The starting design is a nanobody modelled against a group II intron maturase-specific domain-containing protein from Bacteroidaceae, and it sits on a largely helical surface using all three CDRs and a little framework. Binding here, in both structures and outcomes, comes from structure prediction rather than from any assay.

Target: MHKSSREAFTGFQPRISMKATTKIRATMRSWNLKSKSHTPLDCIAQMVNHILRGWINYYGKYGGKSFQKLLGYFDLLLARWAKVKYKTFRRKPMYVILKWLGNIADRNAVFYHWQIGLKPAKGTIKL

Starting nanobody: EVQLVESGGGLVQAGDSLRLSCTASGRTASIAIEAWFRQAPGKEREFVSVIIGFGINTDYADSVRGRFSISADSAKNTVYLQMNSLKPEDTAVYYCAVGDNIDYDRSELEDYMQHWGQGTQVTVSS

In silico complex, binder last:
């Protein structure tokens, strides 16, 4: 979606491009969260929140499903961080760790996207 | 950083039930493990129950297993201890405690606790 018809009906907020999607994922991977298993979750949030806020401000209202999937990808990187940090999670399916993150977000939404409701679902965790 | 307030203690008769609450404030995203301990007069503080990761695992001291139940409500930042079929030997000050590590050794659990509440008295008369 680009500017070929821009002059006729501009004001349309652009969807996020594949190029932008690829760059955002690369930026998230560059944070290397798995190597930060000794860093508390709220400290990780402090390190990245300004970048998340910038992306959400630019793409968030009209970025559609593609942008929401990127924030879901970030939550998966957090889940992988948790699997490295805690032995308890190493043999658990990913939905357990995502549910745990959802319960944390319900208790204290330390990441900006959680604060605006883009968070894993909370719920009962039974094994 | 993390503050804990216990409530729900009181004087009850043997066989009665009580529900203790522990509400956390401050840096609560770091809380990963929550436990109850108790201390009777003239005795060492002892483990009662633990809940890990919002219910991924729970455990109980043998003396309370089957009678006590631990649970958590993330929205309220609160952990509960439901105490049923109370006995005079359950008389103690009950403390909640929290830590930042899900991976625990029960024999060392008290040493892993980073923040403690002030305690709530439970008295069970015959």
């Amino acid at each position: 979606m680009h500017k070929s018809s821009r002059e006729a009906f501009t004001g349309f907020q652009p969807r996020i491009s594949m190029k932008a999607t690829t760059k955002i994922r690369a930026t998230m991977r560059s944070w290397n969260l798995k190597s930060k298993s000794h860093t508390p979750l709220d400290c990780i949030a402090q390190m990245v929140n300004h970048i998340l806020r910038g992306w959400i401000n630019y793409y968030g209202k009209y970025g559609g499903k593609s942008f929401q999937k990127l924030l879901g990808y970030f939550d998966l990187l957090l889940a992988r961080w948790a699997k490295v940090k805690y032995k308890t999670f190493r043999r658990k399916p990913m939905y357990v760790i995502l549910k745990w993150l959802g319960n944390i977000a319900d208790r204290n939404a330390v990441f900006y996207h959680w604060q605006i409701g883009l968070k894993p679902a909370k719920g009962t965790i039974k094994l | 950083e993390v503050q804990l307030v216990e409530s729900g203690g009181g004087l009850v008769q043997a066989g009665d039930s009580l529900r203790l609450s522990c509400t956390a404030s401050g840096r609560t995203a770091s809380i990963a493990i929550e436990a109850w301990f108790r201390q009777a007069p003239g005795k060492e503080r002892e483990f009662v129950s633990v809940i890990i990761g919002f219910g991924i695992n729970t455990d109980y001291a043998d003396s309370v297993r089957g009678r006590f139940s631990i649970s958590a409500d993330s929205a309220k930042n609160t952990v509960y201890l439901q105490m049923n079929s109370l006995k005079p030997e359950d008389t103690a000050v009950y403390y909640c405690a929290v830590g930042d590590n899900i991976d625990y050794d029960r024999s060392e659990l008290e040493d892993y606790m980073q923040h403690w509440g002030q305690g709530t008295q439970v008295t069970v008369s015959s």

Numbering runs sequentially along each chain, without an antibody scheme. In CDR1, R27 forms a salt bridge with target D42, and E34 forms another with target R107. In CDR2, F54 lies against the target's W100, N103, I104 and R107, while I56 meets its F89, V96, I125 and L127. CDR3 brings I102 and D103 to the target's Y86–F89 stretch. From the framework, S74 and A75 hydrogen-bond to target D106, and N77 to target R107. This is the first working design, and all edits are to the nanobody.

The first mutant, R27L+F54Y, is expected to be a much weaker binder, and it has no reliable placement on the target. Leucine in CDR1 cannot keep the salt bridge to target D42, and tyrosine in CDR2 brings a hydroxyl to the partly nonpolar patch around target W100. Either could be responsible.

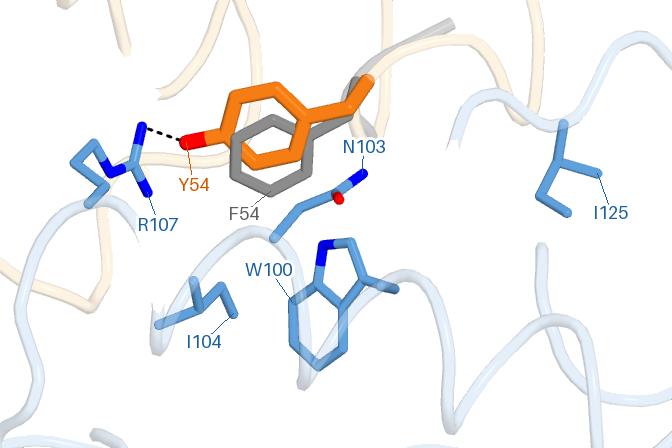
F54Y near target W100, N103, I104 and R107, with the old side chain gray, the new one orange and target residues blue. Only one of the repeated predictions is pictured each time, with dashes for its possible hydrogen bonds; a bond that most other predictions lack is treated as absent in the text.

G26A+G53D gives a large predicted loss, with no dependable pose. G26 in CDR1 only grazes target N108, and G53 in CDR2 grazes target W100 and I125. A carboxylate may be costly in those hydrophobic surroundings, though losing glycine's backbone freedom at 26 could also matter.

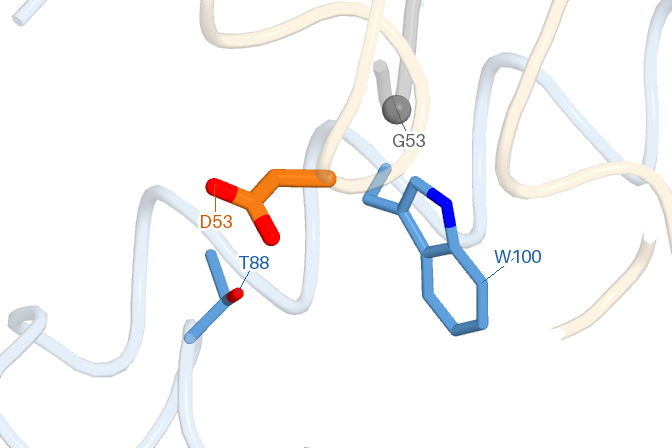
G53D laid onto the earlier design's pose, beside target T88 and W100.

With I102F, computed binding goes down. The CDR3 isoleucine rests against target Y86, T88 and F89; phenylalanine keeps all three and also reaches W100. Nanobody T28 even gains a backbone hydrogen bond to target R107. The contacts do not explain the loss.

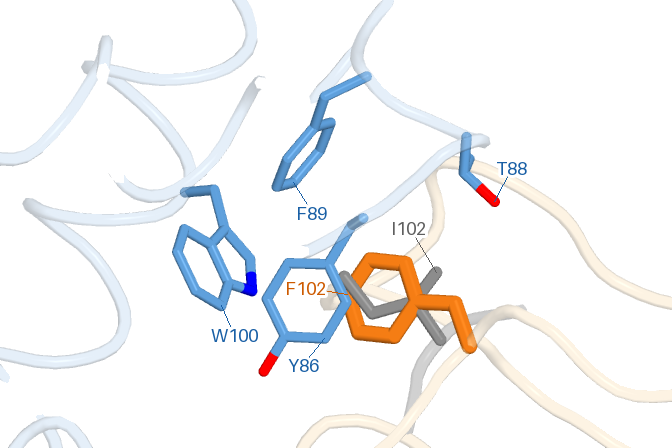
I102F among target Y86, T88, F89 and W100.

T28E scores far below the working design, and its position on the target becomes uncertain. The CDR1 threonine lies against target R107, so glutamate might seem a natural partner. Perhaps the loop needs a compact, branched residue here, or the arginine, already paired with nanobody E34, has little use for another acid.

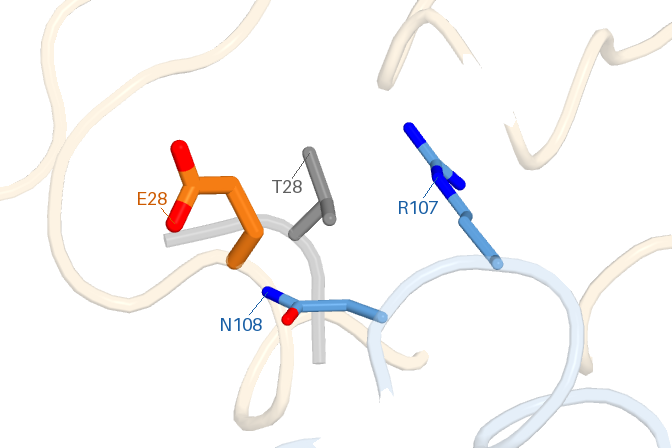
T28E next to target R107 and N108.

R27L+D103W is predicted to be very harmful, leaving no trustworthy complex. The salt bridge to target D42 is again removed. In CDR3, D103 hydrogen-bonds to the backbone of target K87 and T88 and to the T88 side chain, a close polar fit that a bulky indole is unlikely to reproduce. The two effects cannot be separated.

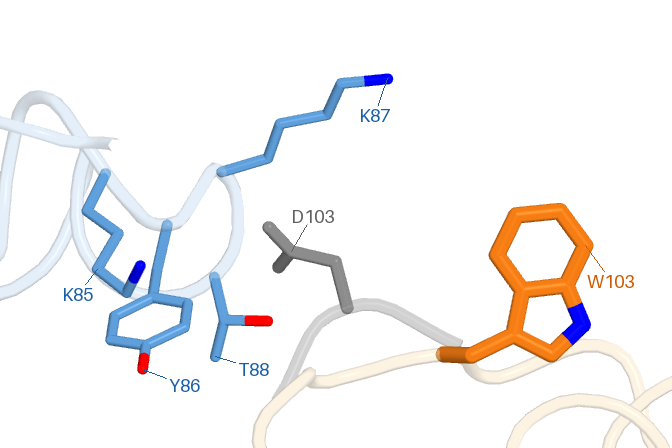
D103W laid onto the earlier design's pose, with target K85, Y86, K87 and T88.

G53S+I102M leaves computed binding about level and is not kept. Serine in CDR2 makes only glancing contact, while methionine in CDR3 preserves the isoleucine's partners and adds target W100. Elsewhere, nanobody A32 settles against target Y86 and T28 gains a backbone hydrogen bond to target R107, but I56 leaves target F89 and N77 loses a hydrogen bond to R107. These shifts may simply cancel.

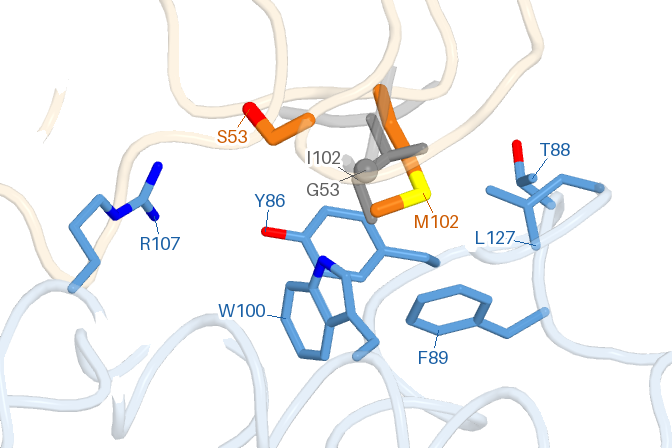
I102M and G53S, with target Y86, T88, F89, W100 and R107.

A32F+I102K is expected to be a stronger binder and becomes the working design. Where the CDR1 alanine only brushed target Y86, phenylalanine lies against Y86, T88, F89 and W100, largely the patch that I102 occupied. K102 instead runs alongside target K85 and makes a backbone-to-backbone hydrogen bond with K87. Nanobody S30 gains a hydrogen bond to target D42, while D100 and D103 lose contacts with target Y86. It looks like a handover, with the aromatic cluster better filled from CDR1, although neither edit can be credited alone.

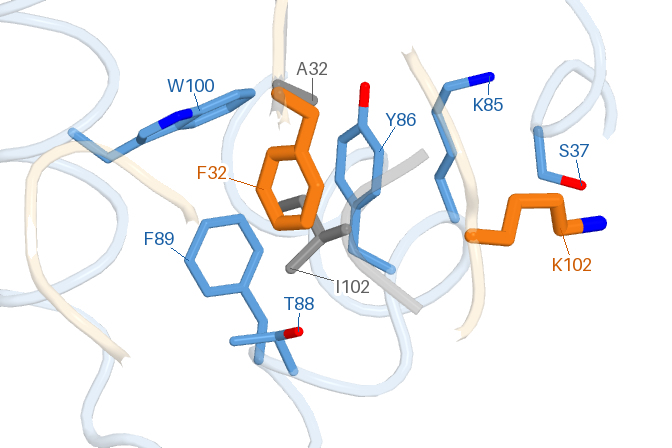
I102K and A32F, with the old binder laid onto the new pose, near target K85, Y86, T88, F89 and W100.

Computed binding falls sharply with A29Y+S30D, and the model cannot settle on a pose. Both edits are in CDR1. A29 fits against target N108 and V110, where tyrosine may be too large. Aspartate at 30 replaces a hydrogen-bond partner of target D42 with a like charge, which probably repels it.

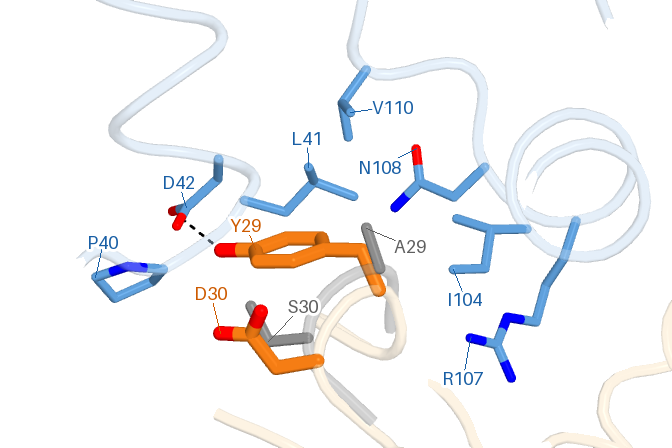
A29Y and S30D, with target L41, D42, N108 and V110.

R27K+D103W scores far below the working design, though it still docks. Lysine in CDR1 touches target D42 without forming arginine's salt bridge, so keeping the charge does not preserve the interaction. Tryptophan in CDR3 contacts target K87, as the aspartate does in this background, but neighbouring K102 loses target K85. The missing salt bridge is a plausible cause, as is the added bulk.

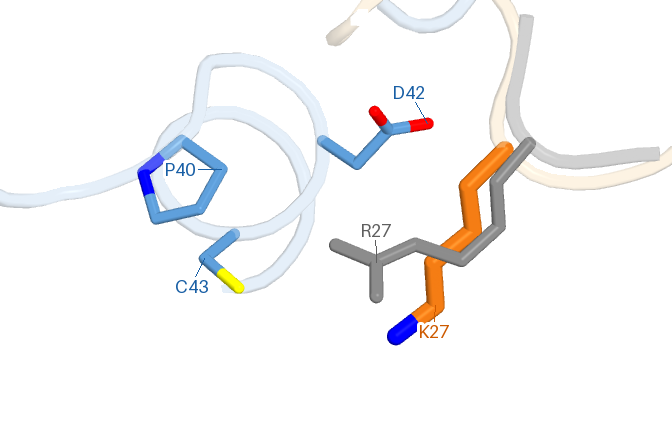
R27K beside target P40, D42 and C43.

For F32L+E34L the predicted loss is large, and no convincing pose remains. These CDR1 edits shrink the side chain covering target Y86, T88, F89 and W100 and remove the acid paired with target R107. Leucine probably fills the cluster less well and cannot form the salt bridge, but how the cost divides is unknown.

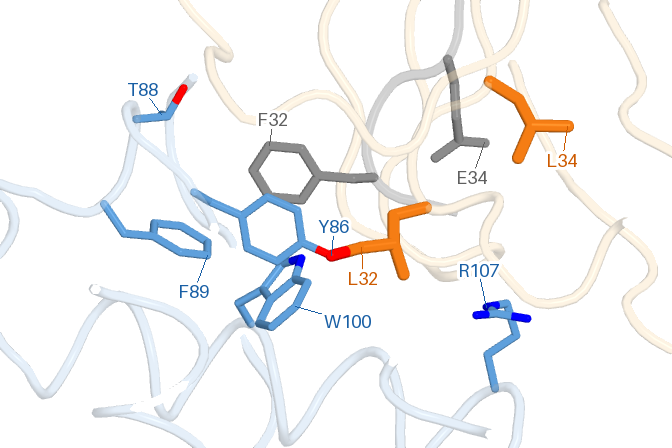
F32L and E34L, with target Y86, T88, F89, W100 and R107.

A29E+F54L is expected to be a far weaker binder, with its docking unresolved. Glutamate puts length and charge where the CDR1 alanine meets target N108 and V110. Leucine removes the CDR2 ring spanning target W100, N103, I104 and R107. As in the earlier mutants at these two positions, a second edit obscures the cause.

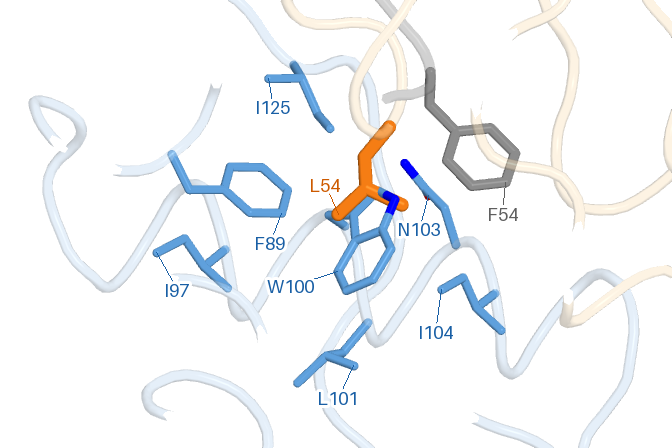
F54L laid onto the earlier design's pose, near target W100, N103 and I104.

G53A is predicted to be helpful and is carried forward. The glycine in CDR2 hardly reaches the target, whereas the added methyl sits against target F89 and W100. Meanwhile, nanobody S74 and A75 give up their hydrogen bonds to target D106, S74 finds target N103, and I56 leaves target T88. This single edit suggests a small hydrophobic gap, which would also fit the lack of gain in the mutants carrying serine or aspartate here.

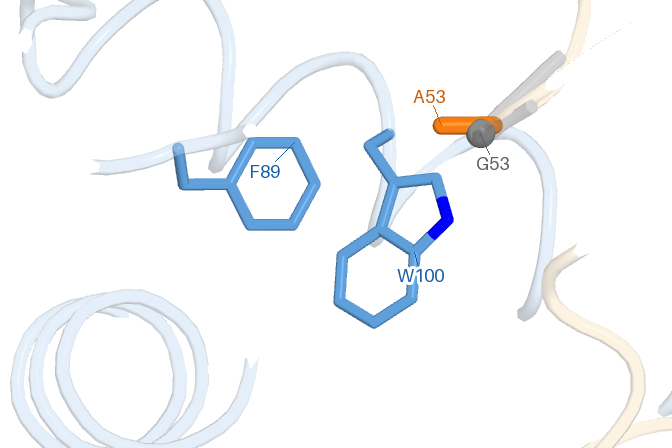
G53A beside target F89 and W100.

N57K+D103Q is predicted to be harmless but no better, so the working design stays. N57 in CDR2 only skims target T88, and lysine finds no lasting partner. Glutamine in CDR3 keeps the contact with target K87 and adds a hydrogen bond to it, suggesting that this position can be polar without being charged.

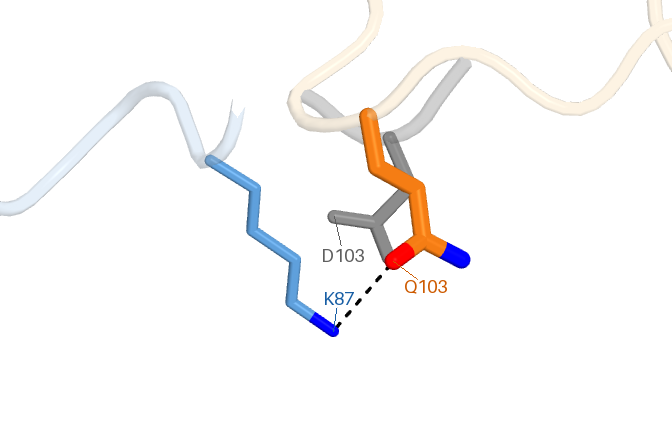
D103Q next to target K87.

With I31P+F32R, computed binding drops steeply and the pose becomes unreliable. I31 now has little contact with target R107, but proline could distort the CDR1 backbone. Arginine replaces the ring in the target's Y86, F89 and W100 cluster with a charge that may be hard to bury.

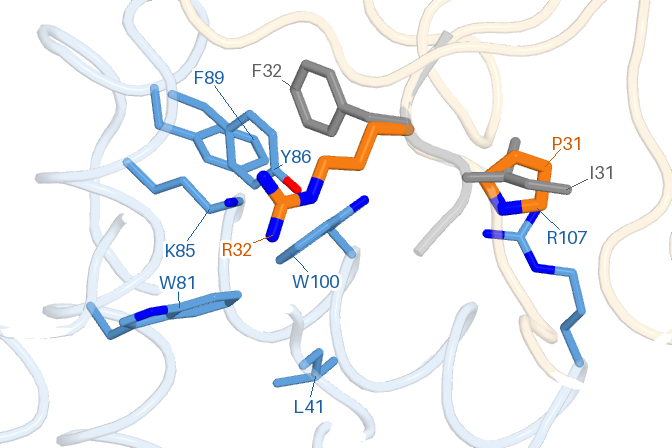
F32R and I31P laid onto the earlier design's pose, with target Y86, F89, W100 and R107.

S30N+Y112D brings a predicted gain and is adopted. By this stage S30 in CDR1 has no steady partner, while the longer asparagine hydrogen-bonds to the backbone of target L41 and D42 and to the D42 side chain. Position 112 in CDR3 makes no lasting contact as either residue. Nanobody N101 now meets target P40, and S74 and A75 recover their bonds to target D106 as S74 releases N103. The neutral amide is the more visible explanation, but an indirect contribution from Y112D remains possible.

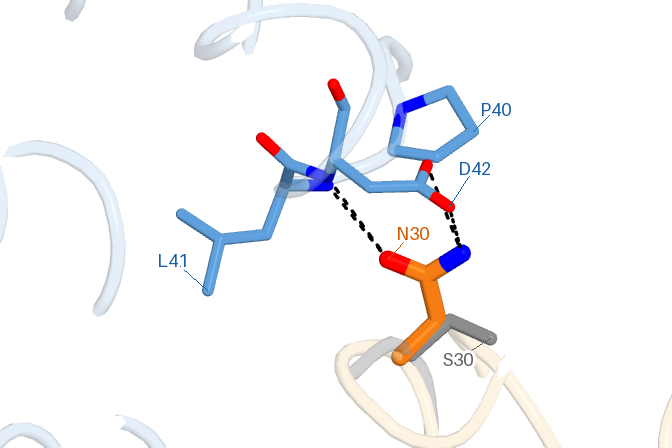
S30N with target P40, L41 and D42.

That mutant is the best design overall. It carries S30N+A32F+G53A+I102K+Y112D, has a confidently modelled interface, and is expected to be a much stronger binder than the start.

Final nanobody: EVQLVESGGGLVQAGDSLRLSCTASGRTANIFIEAWFRQAPGKEREFVSVIIAFGINTDYADSVRGRFSISADSAKNTVYLQMNSLKPEDTAVYYCAVGDNKDYDRSELEDDMQHWGQGTQVTVSS

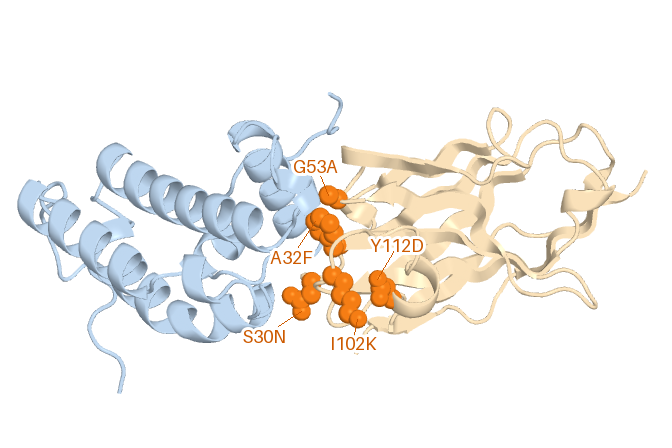
The final complex, with the target pale blue, the binder pale orange and side chains that differ from the start as orange spheres.

Against this target, the predictions favor hydrophobic cover for its Y86, F89, W100 and I104 surface: phenylalanines at nanobody 32 and 54, a small alanine at 53, and the isoleucine retained at 56. Around that core they favor matched polar partners, with R27 and a neutral hydrogen-bonding N30 facing target D42, and E34 and N77 facing target R107. Nanobody S74 and A75 hold target D106, while position 103 accepts aspartate or glutamine beside target K87. Lysine suits 102 when paired with F32, and the compact T28 and A29 are best kept.

The clearest edits to avoid are T28E and, in the starting background, I102F, since each is a predicted loss alone. Paired edits also caution, less certainly, against replacing R27, E34 or either phenylalanine, and against bulk at 29 or 103, proline at 31, and acids at 29, 30 or 53.